The starting design is a 66-residue minibinder modelled against 3-hydroxyanthranilate 3,4-dioxygenase from Actinomycetes.

Target: MLHAFKAAQEIGNYEEVPVLPAKVDPQLFMSRNTVPQPFYLICEKDTVVVQMAGTAEMYLKDSSVNRFAMDVGDHVYVPAGTPHRIVPSEESVQLRYKARTAGLEGIAWYCPGCDRELHRCEWDTSETISQDVYFDGCLAFNDDETLRRCSGCGAQHPRIDMEPFAAWKPLAEQLRAELQTQ

Starting design: MEYRLEYTDADGNEHTVTLDLPPEYDDDEYAIYAAGLFIMREYGFQKIRGKVIDEDDNVIFRIRIK

Backbone model:
Amino acid sequence: MLHAFKAAQEIGNYEEVPVLPAKVDPQLFMSRNTVPQPFYLICEKDTVVVQMAGTAEMYLKDSSVNRFAMDVGDHVYVPAGTPHRIVPSEESVQLRYKARTAGLEGIAWYCPGCDRELHRCEWDTSETISQDVYFDGCLAFNDDETLRRCSGCGAQHPRIDMEPFAAWKPLAEQLRAELQTQ
Amino acid sequence: MEYRLEYTDADGNEHTVTLDLPPEYDDDEYAIYAAGLFIMREYGFQKIRGKVIDEDDNVIFRIRIK
């Protein structure tokens, strides 16, 4: 089992690197996550998140079940459109089953005081590399304090520490270059 | 190497399936991936519990759908 995660040592936070041949559907995407996801992720498709190493929790919005513990071997179903956020309690390796067909995705932030949605970025994965939006979306959220202030209760969302996610931009450049050869 | 998936379906019935892996993917990691893929394709999001087992009868991974 632990041998299966040698490739994960080269993979960083929420990089979602495909691990099966491109033609396989659904595809599996791997991340090695050492910090909480800095947003809620929204996929327009059903997805299953698998805890492969370490322990974590997953938080959901717009769901009757709003929290799952993730121990090794847990496969958590996330219905299409459900905002979800992974919070590792230790260094974790996670897989995501998701259809390989391109689709709509989004990232969103919620008020720490009253849980109102503060801001959302959306894109089509046929046109845009997700890690570009992850990075640029987090920067935009950091740079505009009005996005981080709740219009309902006045609480202020903290700035996101971008250091753990510095590799997202180089990854996005690599993925764009690979797409140009197709 | 020959891997198998042993699992209990939602009705409590026990099953065993041999996992057919291409030669370039014949290891524990891809056996685990193949088992998960089989369950997703055959049972979708049903609450299945299973074990991935190698040819020496070692349980290399346990699966719980939540």

The binder's strand 4 pairs with a target strand, with R64 and K66 forming backbone hydrogen bonds to target G73, H75 and Y77 and salt bridges to target D74. Binder helix 1 lays Y33, L37 and M40 on a largely nonpolar target surface that includes L20, P26, L28, V48 and Y97. From the binder's loops, Y25 meets target P21 and F45 meets target D46, V48 and Y77.

All structures and outcomes here are computed, and none has been checked by experiment. Each step changes the parent, meaning the best design so far, and is compared with it.

Step 1. Binder F61 rests on target M52 and G73, while its strand 4 neighbour I60 has no steady contact. What does I60V+F61Y do?

Result: The variant is predicted to bind far worse, with no reliable placement on the target. A hydroxyl may be unwelcome beside target M52, though the smaller valine could also matter.

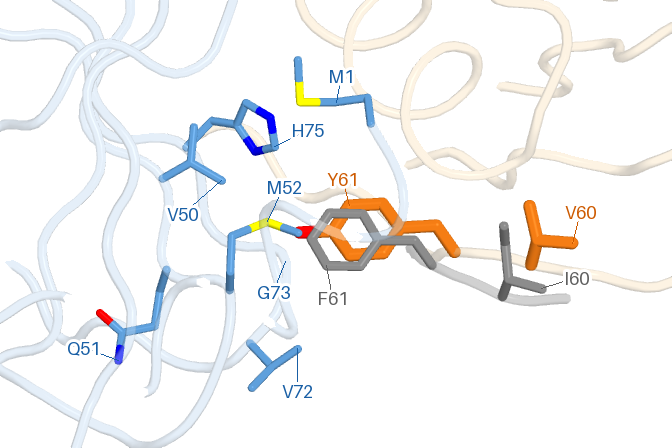
I60V+F61Y, with old side chains in gray, new ones in orange and target residues, including M52, G73 and H75, in blue. Only one of the repeated predictions is pictured each time, with dashes for its possible hydrogen bonds; the text goes by what most predictions agree on, which may be fewer bonds.

Step 2. Binder K66 lies against target F68, hydrogen-bonds to the target backbone at A69 and forms a salt bridge with target D74. How does K66E fare?

Result: A much weaker binder is expected, and no convincing pose emerges. Reversing the charge probably turns attraction to target D74 into repulsion.

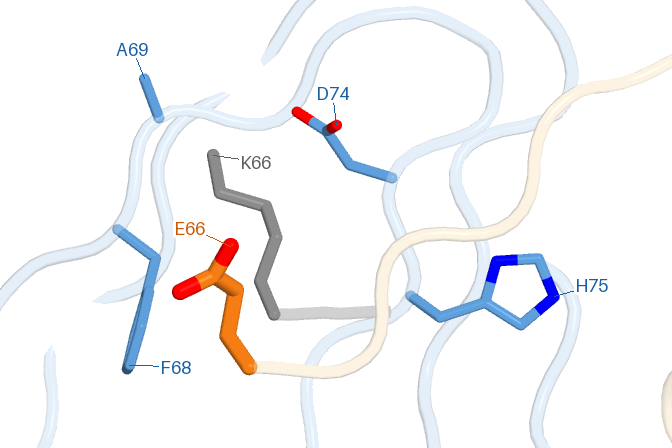
K66E beside target F68, A69, D74 and H75.

Step 3. In helix 1, binder Y33 contacts target V19, L20, L28 and L95, while binder F61 covers target M52 and G73. What follows from Y33E+F61S?

Result: Predicted binding is far worse, and the binder's position is uncertain. Trading two rings for smaller polar groups likely removes packing from both helix and strand.

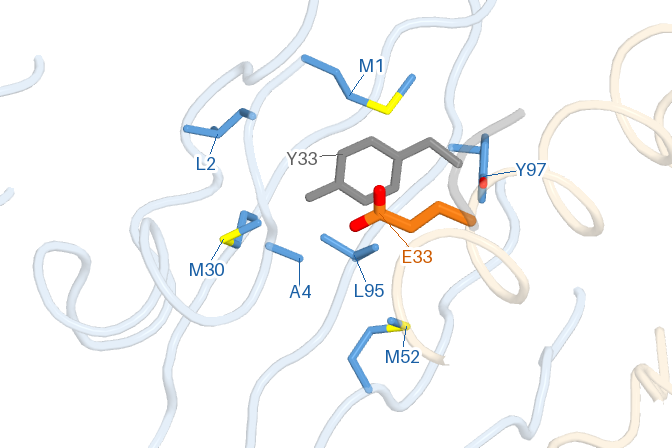
Y33E among target residues including M30, L95 and Y97.

Step 4. On binder helix 1, G36 only grazes target Y97, and E42 has no lasting contact. What is the effect of G36P+E42K?

Result: This design is predicted to bind far better and becomes the parent. P36 sits against target H75, while K42 still lacks a steady partner. Binder E29 gains target L2. Binder Y33 trades target V19 and L95 for V24 and a hydrogen bond to the backbone of target P26, and binder R41 loses its bond to target D25. Proline may fill space that glycine leaves empty, but the two changes cannot be credited separately.

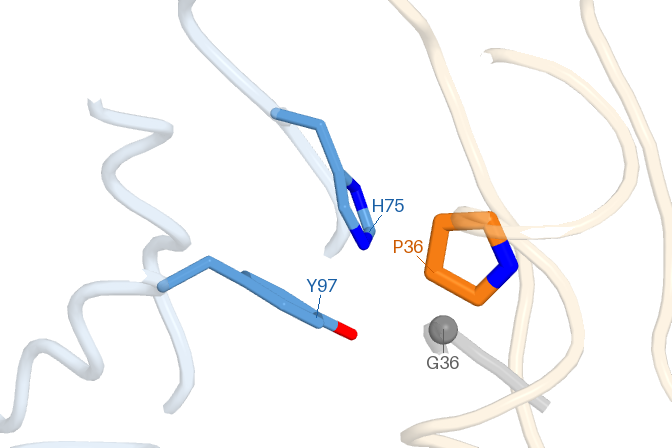
G36P with target H75 and Y97.

Step 5. The binder's loop residue Y25 leans on target P21. What happens with Y25W?

Result: The change is expected to give a far weaker binder, without a dependable pose. The larger ring may not fit here, or the loop may need tyrosine's hydroxyl.

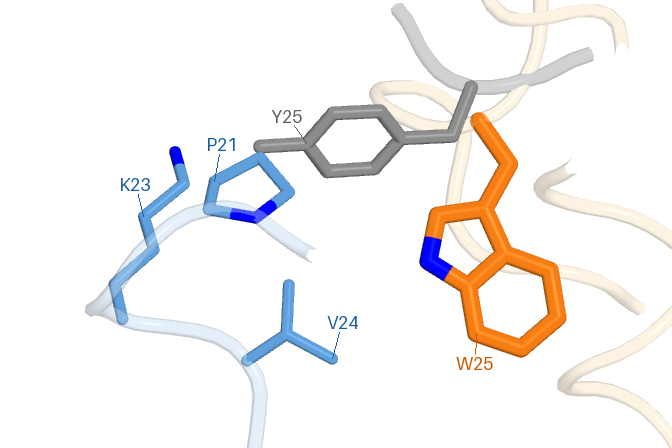
Y25W laid onto the parent's pose, near target P21, K23 and V24.

Step 6. Binder E29, in helix 1, touches target M1 and L2 and hydrogen-bonds to the latter's backbone. Binder R62, in strand 4, just brushes target G73. How does E29V+R62K compare?

Result: Predicted binding is about the same, so the parent stays. V29 scarcely reaches target M1, K62 skims target G73 and H75, and binder Y33 gains packing on target P26. The glutamate's contacts with the target's N-terminus seem dispensable.

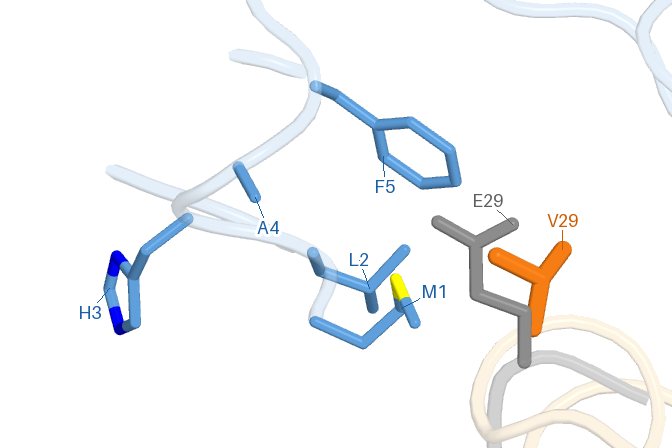
E29V beside target residues M1 to F5.

Step 7. Binder E29 still meets target M1 and L2, and the binder's loop residue F45 rests on target Y77. What comes of E29Q+F45H?

Result: The pair is predicted to bind much worse and cannot be placed with confidence. Since position 29 tolerates valine in step 6, the more polar ring at 45 is the likelier cause.

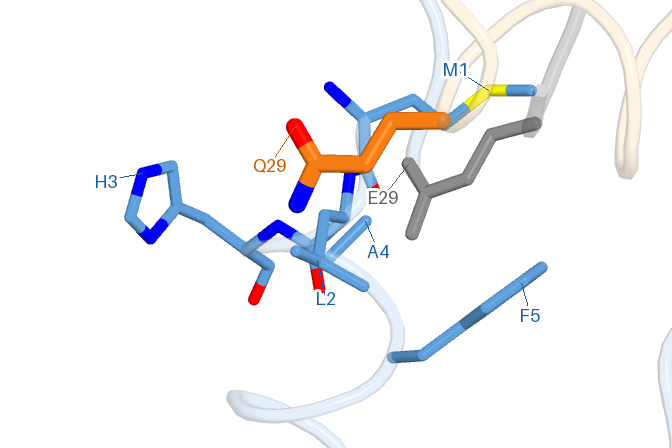
E29Q overlaid on the parent's pose, with target residues M1 to F5.

Step 8. Binder Y33 now sits among target L20, V24, L28 and Y97, and binder K66 contacts target F68, D74 and V76. What does Y33K+K66E do?

Result: A far weaker binder is expected, with no settled pose. K66E is already damaging alone in step 2, so the cost of a charge at 33 cannot be read from this pair.

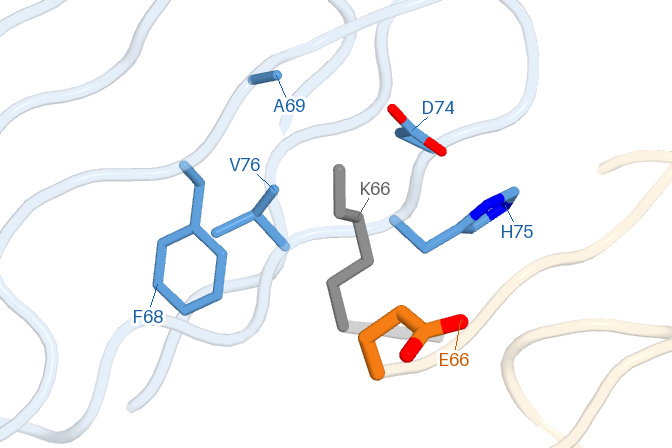
K66E placed on the parent's pose, near target F68, D74 and V76.

Step 9. With binder F45 on target Y77 and binder K66 bridging to target D74, how does F45L+K66A fare?

Result: It is predicted to bind far worse, and its placement is unreliable. Alanine cannot form the salt bridge and leucine offers no aromatic face, so either loss could be responsible.

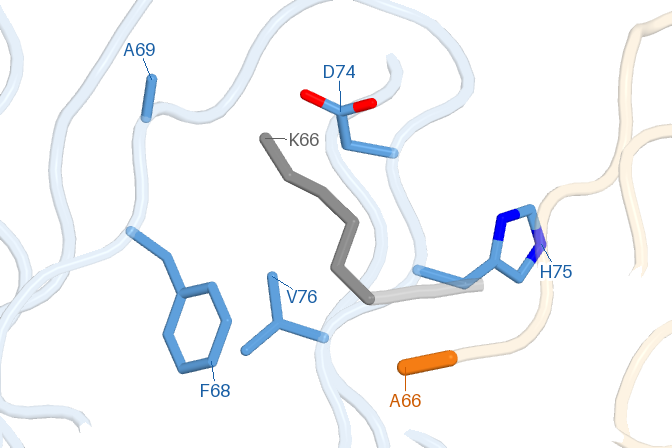
K66A laid onto the parent's pose, beside target F68, D74 and V76.

Step 10. In strand 4, binder I63 lies against target H75. What is the effect of I63T?

Result: Binding is predicted to be much worse, with no trustworthy pose. Threonine keeps the branching that suits a strand but is smaller and polar, which suggests that nonpolar bulk matters beside target H75.

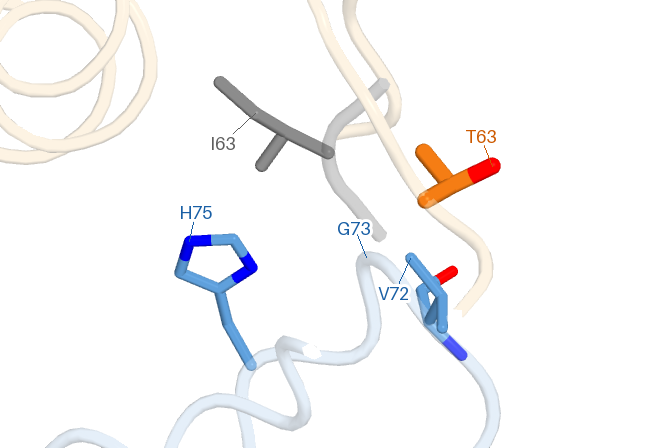
I63T overlaid on the parent's pose, with target V72, G73 and H75.

Step 11. Binder Y33 nestles among target L20, V24, L28 and Y97, and its hydroxyl bonds to the backbone of target P26. What happens with Y33F?

Result: A weaker binder is expected. F33 contacts target A4, L20, L28 and L95 and keeps a hydrogen bond from its backbone to target Y97. Binder Y30 gains target L20, and binder P36 and M40 gain target Y97. This extra packing apparently fails to make up for the missing hydroxyl.

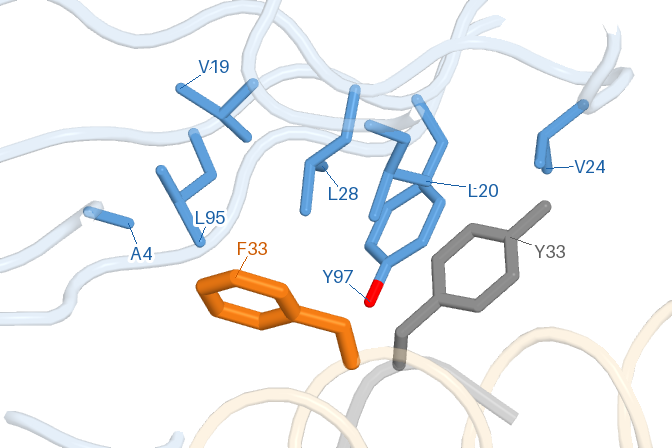
Y33F among target residues including A4, L20, L28, L95 and Y97.

Step 12. Binder L37, in helix 1, touches target P26 and Y97, and binder F45 touches target Y77. How does L37I+F45Y compare?

Result: The variant is predicted to bind better, and both changes carry forward. I37 and Y45 keep the same partners. Binder E29 gains a hydrogen bond to the backbone of target F5, binder Y33 adds packing on target M1 and P26, and binder Y25 eases off target P21. A subtly better fit is plausible, but the contacts do not show which change helps.

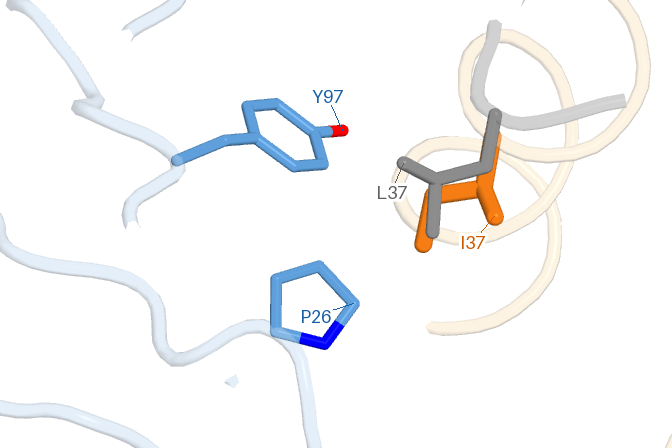
L37I with target P26 and Y97.

Step 13. Binder Y25 now hardly reaches target P21, while binder K66 retains its salt bridge to target D74. What follows from Y25W+K66Q?

Result: This is expected to be a much weaker binder, lacking a clear pose. Y25W does poorly alone in step 5, and removing the positive charge at 66 may add to the harm.

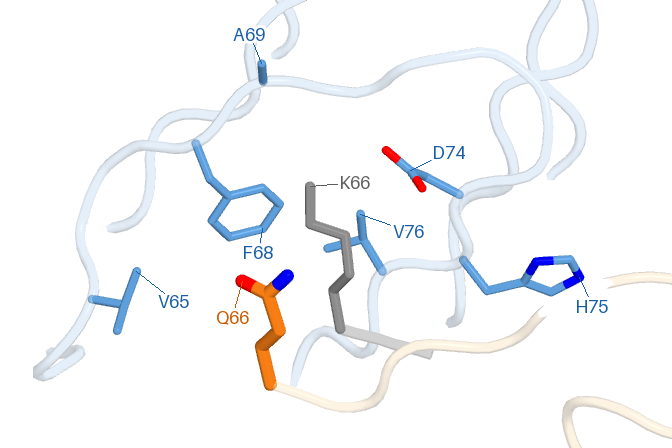
K66Q near target F68, A69, D74 and V76.

Step 14. Binder I37 rests on target P26 and Y97, and binder Y45 on target Y77. What does I37L+Y45K do?

Result: Predicted binding is far worse, with no credible placement. Leucine serves at 37 in earlier parents, so suspicion falls mainly on replacing the ring at 45 with lysine.

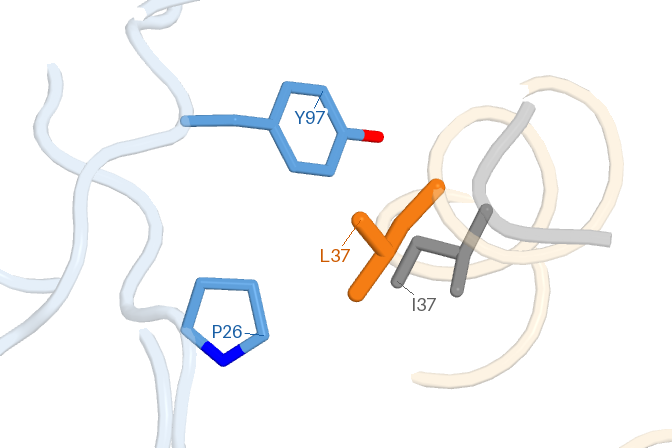
I37L beside target P26 and Y97.

Step 15. Binder Y33 contacts target M1, L20, L28 and Y97 and bonds to the backbone of target P26, while binder Y45 meets target Y77. How does Y33F+Y45M fare?

Result: The design is predicted to bind far worse, and no firm pose appears. Y33F alone costs less in the previous parent, hinting that methionine is a poor substitute for the ring at 45.

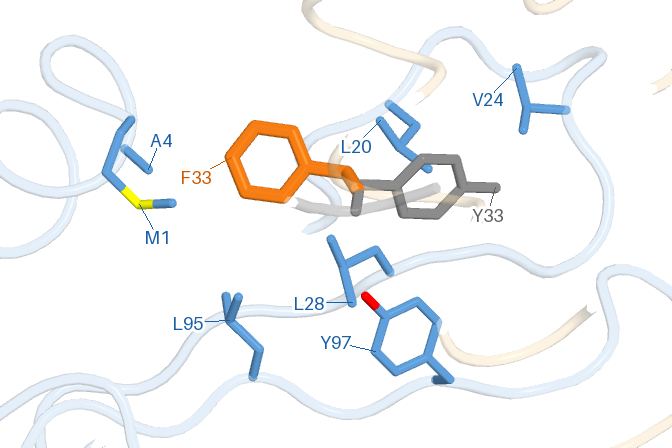
Y33F with target residues including M1, L20, L28 and Y97.

Step 16. Binder I63 and I65 both press on target H75 from strand 4. What comes of I63H+I65N?

Result: A far weaker binder is expected. It adopts a different pose, with H63 on target F5 and N65 on target A53. Polar side chains probably undo the nonpolar face that helps seat the strand.

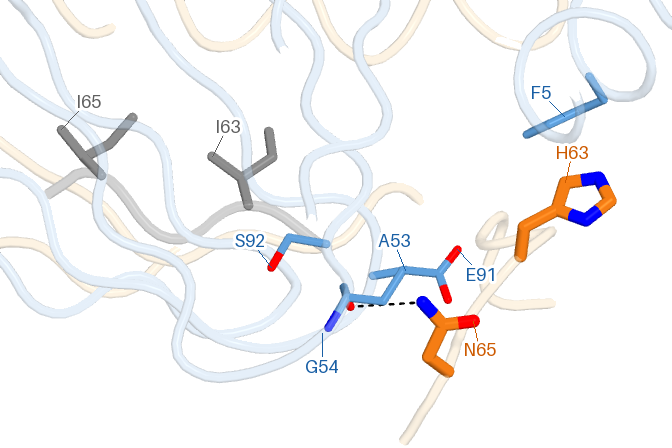
I63H+I65N with the old binder laid onto the new pose, near target F5, A53 and G54.

Step 17. Binder Y45 lies against target Y77. What happens with Y45R?

Result: The variant is predicted to bind much worse, leaving its position in doubt. Although target D46 is nearby, a flexible, positive side chain apparently cannot replace the ring's packing.

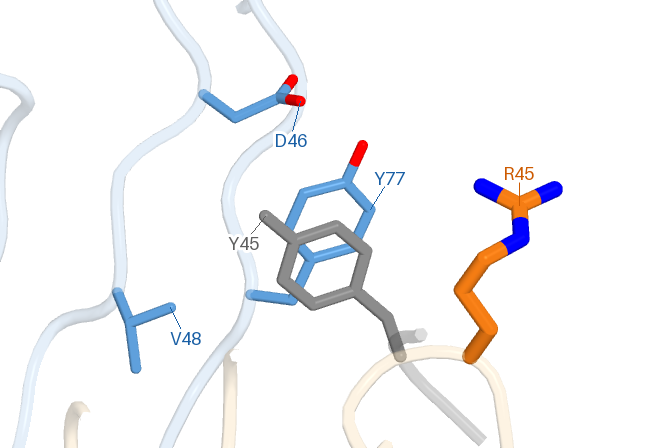
Y45R placed on the parent's pose, with target D46, V48 and Y77.

Step 18. In helix 1, binder M40 touches target V48. What is the effect of M40F?

Result: A stronger binder is expected, and the change is kept. F40 reaches both target V48 and Y97. Binder Y25, Y30 and Y33 regain target P21, L20 and L95 respectively, while binder E29 loses target M1 and F5. The broad, rigid ring likely fills this nonpolar site more fully than methionine.

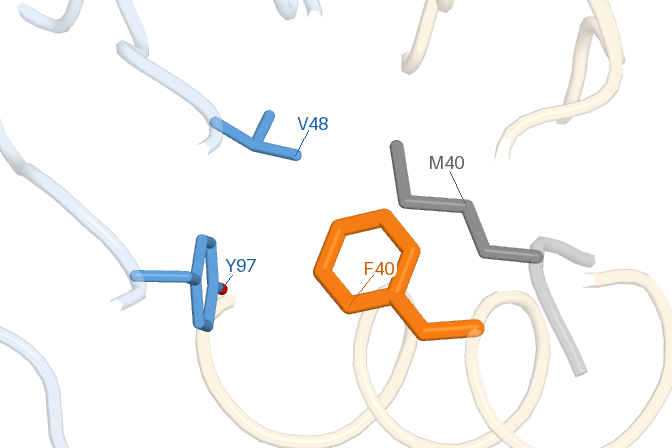
M40F with target V48 and Y97.

The best design overall carries G36P+L37I+M40F+E42K+F45Y. It is predicted to bind far better than the starting design, and its interface is modelled with confidence.

Final design: MEYRLEYTDADGNEHTVTLDLPPEYDDDEYAIYAAPIFIFRKYGYQKIRGKVIDEDDNVIFRIRIK

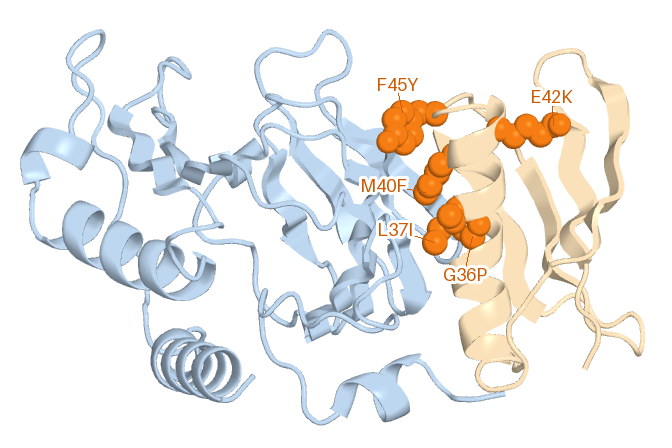
The final complex, with the target in pale blue, the binder in pale orange and side chains that differ from the start as orange spheres.

The predictions favor a binder that combines strand pairing with a well-packed helix. On the binder's strand, they favor nonpolar side chains at 63 and 65 against target H75, and lysine at 66 beside target D74. Single changes support 63 and 66. Binder F61 and I65 are changed only in pairs, and the case for R64 rests on its contacts alone.

On the binder's helix, the predictions favor phenylalanine at 40 against target V48 and Y97, and tyrosine at 33 against target L20 and L28, although its hydrogen bond to target P26 is not a steady feature of the final design. Compact, nonpolar P36 and I37 complete this face, but each arrives with a second change. In the binder's loops, tyrosine is preferred to tryptophan at 25, and position 45 suits phenylalanine or tyrosine against target Y77.

The changes to avoid, on this computed evidence, are a negative charge facing target D74, polar replacements for the isoleucines on target H75, extra bulk beside target P21, and a charged or non-aromatic side chain at binder position 45.